# Reshaping a nanobody against a Rhodococcus DUF6636 protein

Our target is a DUF6636 domain-containing protein from Rhodococcus: PVDPARYAAVNDEVGWKSPSGNVYCKLGSTAFSSGCQATDAPVPDGADCDKPPFSADEMSKGFFLDPGKVTPMCFNQGAFGVENAQSLDYNTSISHLGYTCYSRLEAMVCDAGSGHGFVLSMQQATSN

Our starting nanobody, numbered sequentially rather than by an antibody scheme, is: QVQLVESGGGVVQAGGSLRLSCAASGSTSNIFVMAWYRQAPGNVRRLVAAILVQNGSTNYEDSVRGRFTISRDNAENTVSLQMNSLKPEDTAIYYCNVRQLLGRGGGTKDSWGQGTQVTVSS

Co-folded model of the target and the binder:
């Protein structure tokens, strides 16, 4: 596990990117402030990504994390970008505010506790 | 700068209703989330309800689910909280919150209102 202070952003937030740059993630204490989004990923089940004026191809894919809840999303904005985001090296993890995310070669995997979480990569966008 | 003006607080009997309103003005571009928080004496400020501007998705504290409804007026950057079936434990200062995206790679900025008192008497 890495020291979350290395990834500090504003206030109590931490943020990072995957080594490939495909996935951006942030963890924070306010609603809709935690999660990951990927430029390239499948549309997650339950996300409504074909609403005008945007199509699924025009949006990034990912998930919000909240206490006891994972919400699949297509994003029309960069919700989890931080300036000069550092990479979370493969085979490392970060824990902050009760969330844990693992940077794996095959995917970013985040756990919100209580059995909820997601897997996000170019090939997979699933949650439980 | 975003300026937030809350209204609608006050004193109400248990079982009653109140509607809080918050208008955002000033530099309101890129508003991403609008929310209501509350703080009872001696406690930290905690989320009551939030609404995502992109698609209207909502998030509620468990104790208010089914009693409170957050809504947003897309045209006016106004967020409201309809509070029904009020209980004495809902007594708190209620704060409006707006989160803006600061553009590519710049993160987010939270703005807060001054708060409006809600008091629910038995």
């Amino acid at each position: 596990p890495v020291d979350p202070a290395r990834y500090a952003a504003v206030n109590d937030e931490v943020g990072w990117k995957s080594p490939s740059g495909n996935v951006y993630c942030k963890l924070g204490s306010t609603a809709f402030s935690s999660g990951c989004q990927a430029t390239d990923a499948p549309v997650p089940d339950g996300a409504d990504c074909d609403k005008p004026p945007f199509s699924a191809d025009e949006m990034s894919k990912g998930f919000f994390l909240d206490p006891g809840k994972v919400t699949p999303m297509c994003f029309n904005q960069g919700a989890f970008g931080v300036e000069n985001a550092q990479s979370l090296d493969y085979n490392t993890s970060i824990s902050h505010l009760g969330y844990t995310c693992y940077s794996r070669l095959e995917a970013m995997v985040c756990d919100a506790g209580s059995g909820h979480g997601f897997v996000l990569s170019m090939q997979q966008a699933t949650s439980n | 700068q975003v300026q937030l003006v809350e209204s609608g607080g006050g004193v109400v009997q248990a079982g009653g209703s109140l509607r809080l309103s918050c208008a955002a003005s000033g530099s309101t571009s890129n508003i991403f989330v609008m929310a209501w928080y509350r703080q009872a004496p001696g406690n930290v400020r905690r989320l009551v309800a939030a609404i995502l501007v992109q698609n209207g998705s909502t998030n509620y504290e468990d104790s208010v689910r089914g009693r409170f409804t957050i809504s947003r007026d897309n045209a006016e950057n106004t967020v409201s909280l309809q509070m029904n079936s009020l209980k004495p434990e809902d007594t708190a200062i209620y704060y409006c919150n707006v989160r803006q995206l600061l553009g590519r790679g710049g993160g987010t900025k939270d703005s807060w209102g001054q708060g409006t008192q809600v008091t629910v008497s038995s």

Every structure and binding effect here comes from computation, not measurement.

## S57A

The S57A variant is predicted to keep the strength of our baseline, the starting design. In CDR2, serine and alanine alike only graze the target's Phe32, so the hydroxyl seems dispensable. We keep the baseline.

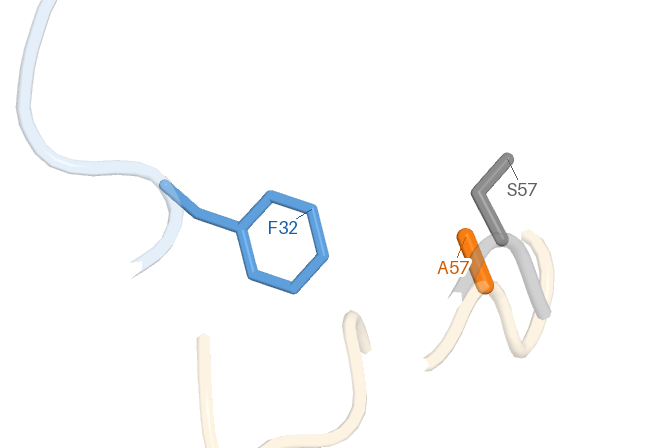
S57A beside target Phe32, with the old side chain gray, the new one orange and target residues blue. Dashes in these pictures mark polar contacts in a single prediction; the text counts only contacts that most of the models share.

## G103R

With G103R in place, the target is predicted to be engaged as well as before. Neither residue makes a lasting contact from this CDR3 position. The binder's Leu101 gains packing on target Ala79, but we leave the replacement behind.

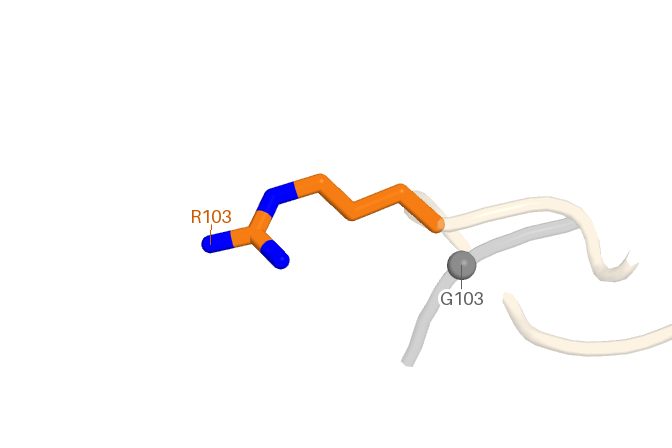
G103R, with no target residue near enough to draw.

## Q54L+G105R

Q54L+G105R badly hurts predicted binding, and no reliable pose emerges. In the baseline, CDR2's Gln54 hydrogen-bonds to the backbone of target Cys74 and packs on Asn76, while CDR3's Gly105 brushes target Val82 and Glu83. Leucine's side chain cannot make that bond, although either replacement could be responsible.

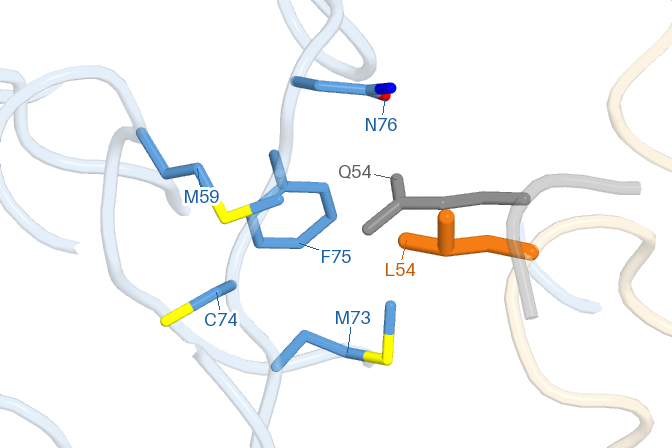
Q54L near target Met73, Cys74 and Asn76.

## N30H+T58D+G105K

Against the baseline, N30H+T58D+G105K is computed to be equivalent. His30 in CDR1 skims target Gln77, as asparagine did. Asp58 in CDR2 retains the bond to target Lys69, which uses the binder's backbone. Lys105 only brushes target Gly81 and Glu83. We carry none forward.

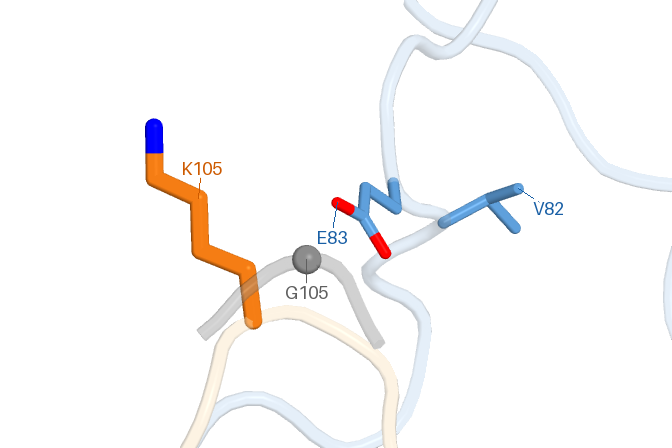
G105K near target Val82 and Glu83.

## Q54G+S57L+G105P

The Q54G+S57L+G105P variant loses much of the baseline's predicted strength and has no dependable pose. Glycine removes the side chain that reaches target Cys74, leucine adds bulk near target Phe32, and proline constrains CDR3. We cannot separate these effects.

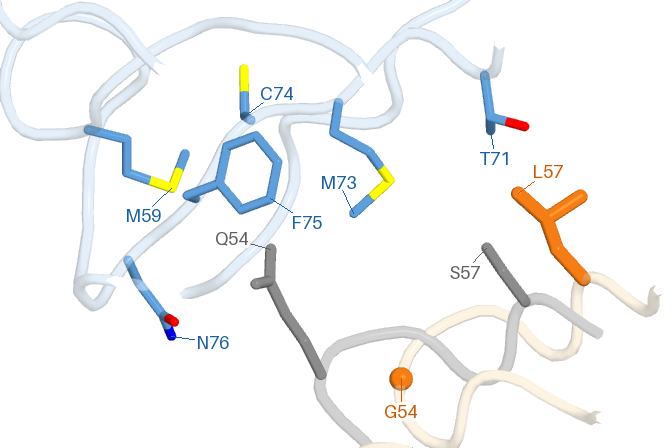
Q54G+S57L near target Thr71, Met73, Cys74 and Asn76.

## R99F

With R99F in place, predicted engagement is far worse, and the complex cannot be modelled with confidence. In CDR3, Arg99 forms a salt bridge with target Glu13 and a hydrogen bond to target Thr30. Phenylalanine can supply neither, which suggests this site wants a positive, hydrogen-bonding side chain.

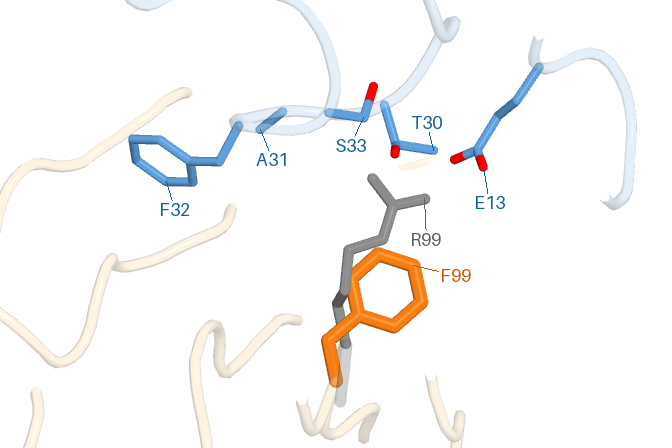
R99F near target Glu13, Thr30 and Ser33.

## G103R+R104D+G107E

G103R+R104D+G107E greatly helps predicted binding, and all three replacements enter our new baseline. Positions 103 and 104 make no stable contact before or after. Where Gly107 grazed target Gly81, glutamate packs on target Val10, despite lying near the likewise negative Glu83. The binder's framework Tyr37 gains a hydrogen bond to the backbone of target Ala31, and its Arg99 packs on target Ser33.

Perhaps CDR3 settles differently. Remember that G103R alone was neutral, so the gain appears to need at least one of its companions.

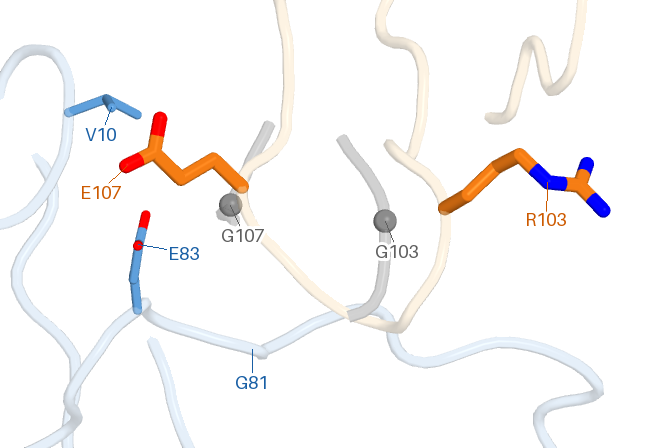
G107E and G103R with target Val10, Gly81 and Glu83.

## Q54S

Compared with this baseline, Q54S is predicted to be far weaker, so we keep glutamine. Gln54 bonds to the backbone of target Cys74, packs on Asn76 and uses its own backbone to bond to target Lys51. Serine merely brushes Lys51, and the binder's Phe32 also loses its packing on target Ala79.

Here we have position 54 in isolation. Serine is polar too, so reach probably matters alongside hydrogen bonding.

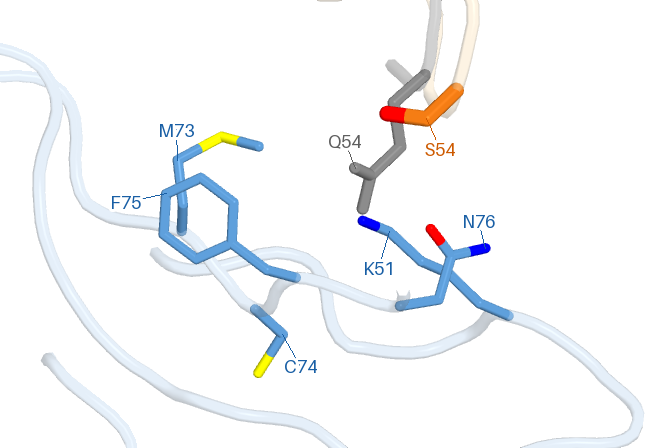
Q54S near target Lys51, Cys74 and Asn76.

## E107Y

The E107Y variant holds on to the baseline's predicted strength. Tyrosine removes the like-charge pairing with target Glu83, but trades packing on Val10 for light contact with Val10 and Gly81. Those effects may cancel. Negative charge seems unnecessary here, though glutamate stays in the baseline.

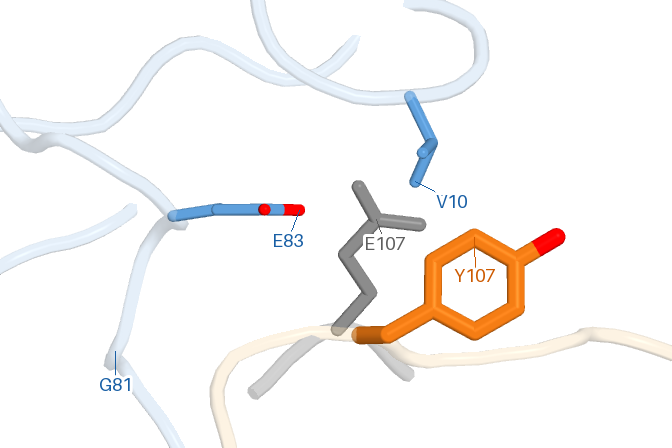
E107Y near target Val10, Gly81 and Glu83.

## L52A+T108E

With L52A+T108E, the target is predicted to be engaged far less well, and no trustworthy pose results. CDR2's Leu52 packs against target Phe32, Phe64 and Met73, a hydrophobic patch that alanine would probably underfill. CDR3's Thr108 lightly touches target Val10, Glu13, Lys26 and Ala79, so glutamate there could also meet repulsion from Glu13. Either may contribute.

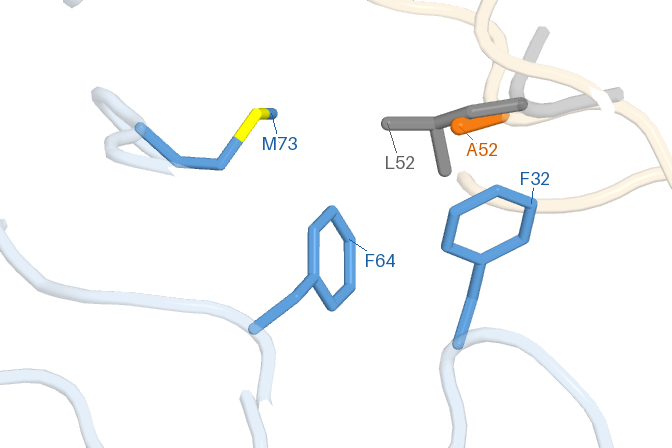
L52A against target Phe32, Phe64 and Met73.

## S29F

S29F helps predicted binding and joins the baseline. Yet neither serine nor phenylalanine at this CDR1 position holds a contact with the target. Next door, the binder's Asn30 gains a hydrogen bond to target Gln77, so we may be seeing an indirect effect on the loop's shape.

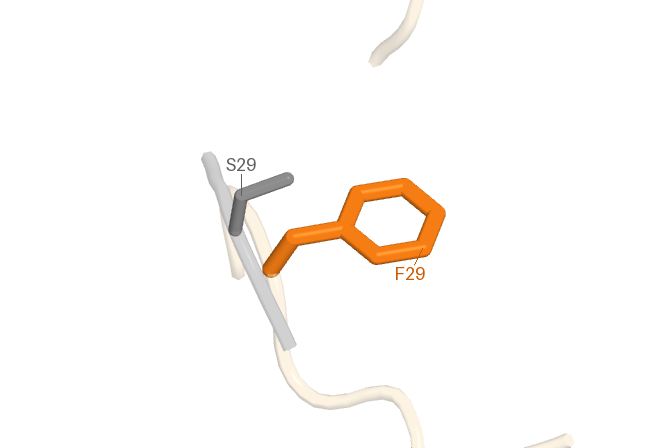
S29F, with no target residue within drawing distance.

## T58S+E107K

Against the updated baseline, T58S+E107K is computed to be far weaker. Ser58 preserves the backbone bond to target Lys69, while Lys107 gives up glutamate's now slight contact with target Val10. The binder's Asn30 loses its bond to target Gln77, and its Tyr37 loses hold of target Thr30 and Ala31, although Arg99 gains bonds to both.

Notice that a positive charge in the region of target Glu83 is no guarantee of benefit. These scattered changes do not identify the costly replacement, and we keep neither.

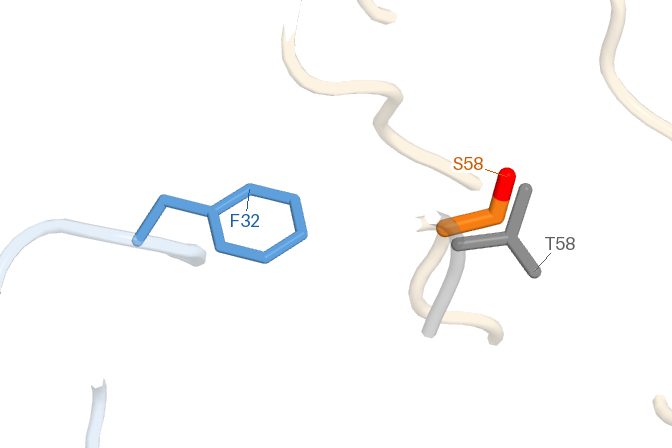
T58S near target Phe32.

## L52I+G106A

The L52I+G106A variant gains predicted strength and becomes the baseline. Isoleucine covers the same target residues as leucine: Phe32, Phe64 and Met73. In CDR3, Ala106 retains glycine's backbone-to-backbone bond with target Gly81 and adds packing on Val82. The binder's Gln54 and Asn55 now pack on target Met73, while its Asn30 bond to Gln77 and Tyr37 packing on Thr30 disappear.

A snugger hydrophobic fit is a plausible reason, but the pair shares the credit.

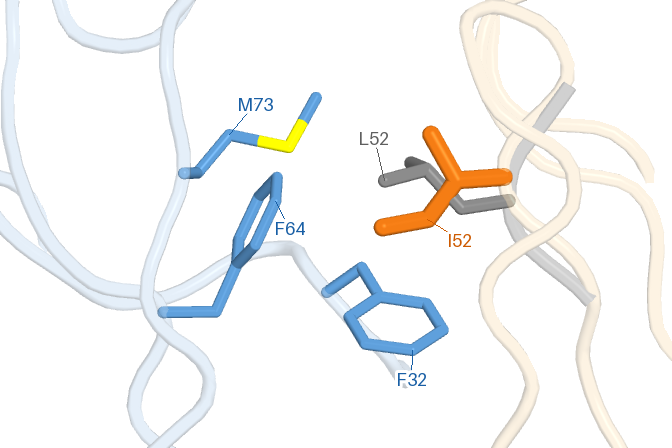
L52I against target Phe32, Phe64 and Met73.

## Q54Y+G105Y

With Q54Y+G105Y in place, predicted engagement is far worse, with no reliable pose. The baseline's Gln54 now bonds to the backbones of target Cys74 and Asn76, and its Gly105 backbone bonds to target Lys26. A rigid aromatic ring could disturb either arrangement, so we discard both.

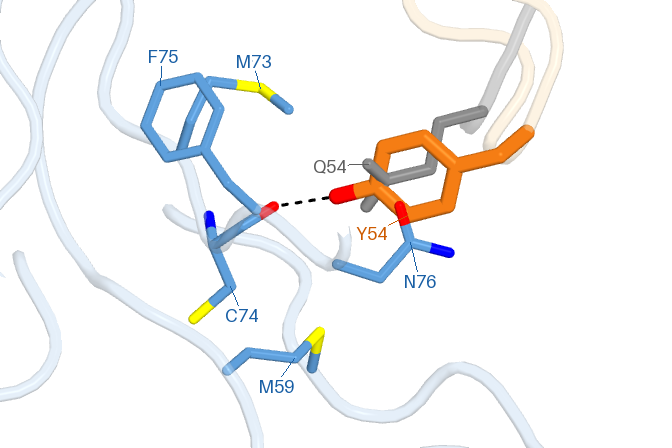
Q54Y near target Met73, Cys74 and Asn76.

## V33M+A50L+I52Y

V33M+A50L+I52Y severely hurts predicted binding, leaving the pose uncertain. Val33 in CDR1 and Ala50 and Ile52 in CDR2 all pack on target Phe32. Each replacement is larger, so crowding around that ring is a reasonable guess, though we cannot single one out.

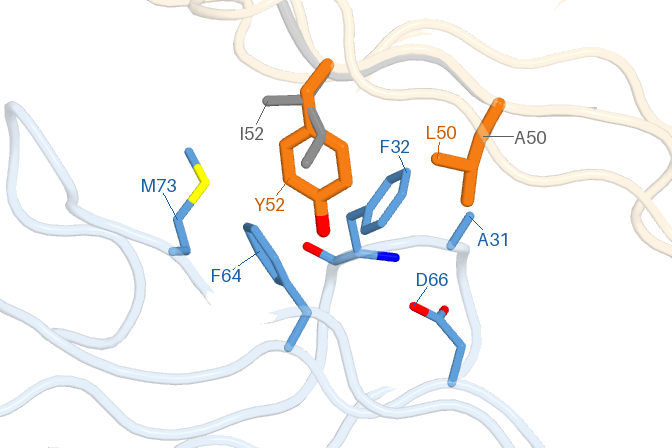
I52Y and A50L, overlaid on the earlier design's pose, near target Phe32, Phe64 and Met73.

## F32L+T58W

Relative to the baseline, F32L+T58W is predicted to be weaker. The binder's Phe32 in CDR1 spans target Phe64 and Ala79, whereas leucine reaches only Phe64. Trp58 loses the backbone bond to target Lys69, just skimming it and target Phe32. The binder's Gln54 and Asn55 also release target Met73, and its Asp104 loses a bond to target Gly78. Both replacements shed contacts, and neither is retained.

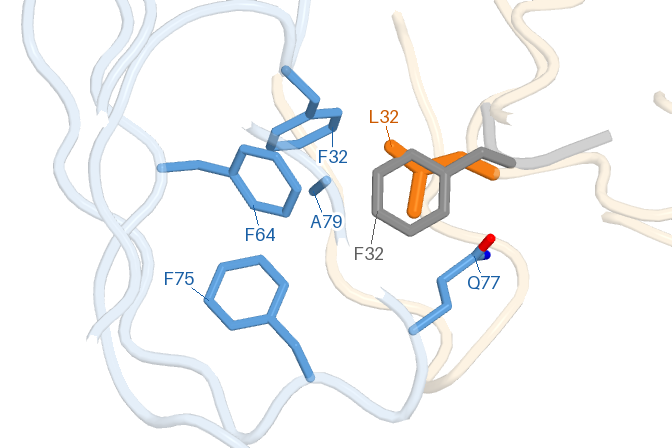
F32L near target Phe64 and Ala79.

## V33F+T58I+G105R

The V33F+T58I+G105R variant loses a great deal of predicted strength and yields no confident structure. Phenylalanine may crowd target Phe32, where valine packed. Isoleucine could shift the backbone that bonds to target Lys69, and arginine brings positive charge toward target Lys26. Lysine at 105 was tolerated in an earlier combination, however, so we cannot simply blame charge. The baseline stands.

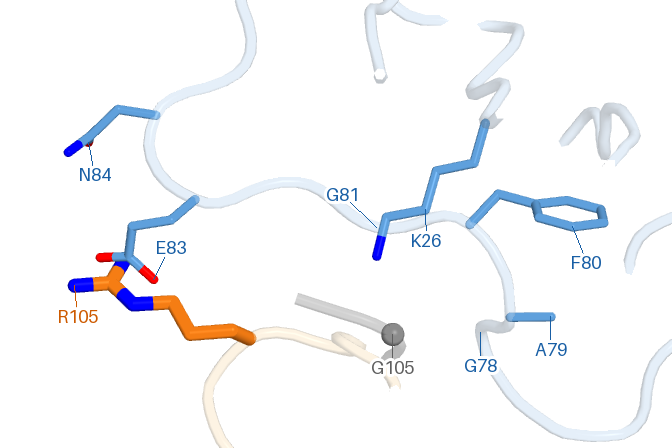
G105R, overlaid on the earlier design's pose, near target Lys26, Gly81 and Glu83.

## The final design

Our best design carries S29F+L52I+G103R+R104D+G106A+G107E. It is predicted to bind far better than the start, with a confidently modelled interface.

Its sequence is: QVQLVESGGGVVQAGGSLRLSCAASGSTFNIFVMAWYRQAPGNVRRLVAAIIVQNGSTNYEDSVRGRFTISRDNAENTVSLQMNSLKPEDTAIYYCNVRQLLRDGAETKDSWGQGTQVTVSS

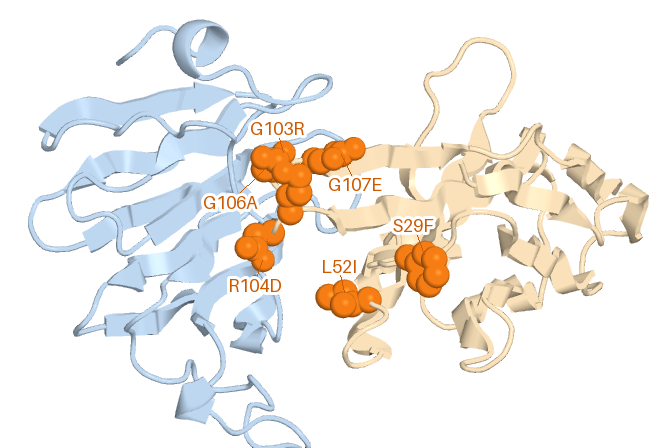
The final complex, with the target pale blue, the binder pale orange and side chains that differ from the start as orange spheres.

## What this target wants

The predictions favor a closely fitted hydrophobic surface over target Phe32, Phe64 and Met73. The binder supplies it with compact Val33 and Ala50, aliphatic Ile52, and an aromatic Phe32 that also reaches target Ala79. Its framework helps, with Leu47 and Tyr37 contacting target Ala31.

Around that patch, they favor polar side chains with reach. Our clearest evidence is for the binder's Gln54, which bonds to the backbones of target Cys74 and Asn76, and its Arg99, which pairs with target Glu13. The binder's Thr58 contributes a backbone bond to target Lys69, and its Phe29 seems to help indirectly.

In the final model, CDR3 lies along a target loop. The binder's Arg103 now forms a salt bridge with target Glu83, its Asp104 bonds to target Gly78 and Gly81, and its small Ala106 contacts target Gly81 and Val82. The binder's Gly105 bonds through its backbone to target Lys26, and position 107 accepts glutamate or tyrosine.

Above all, the predictions argue against shortening Gln54 or trading Arg99 for a hydrophobic ring. More tentatively, because these replacements came in groups, they argue against shrinking binder position 52, adding bulk around target Phe32, or placing lysine at binder position 107.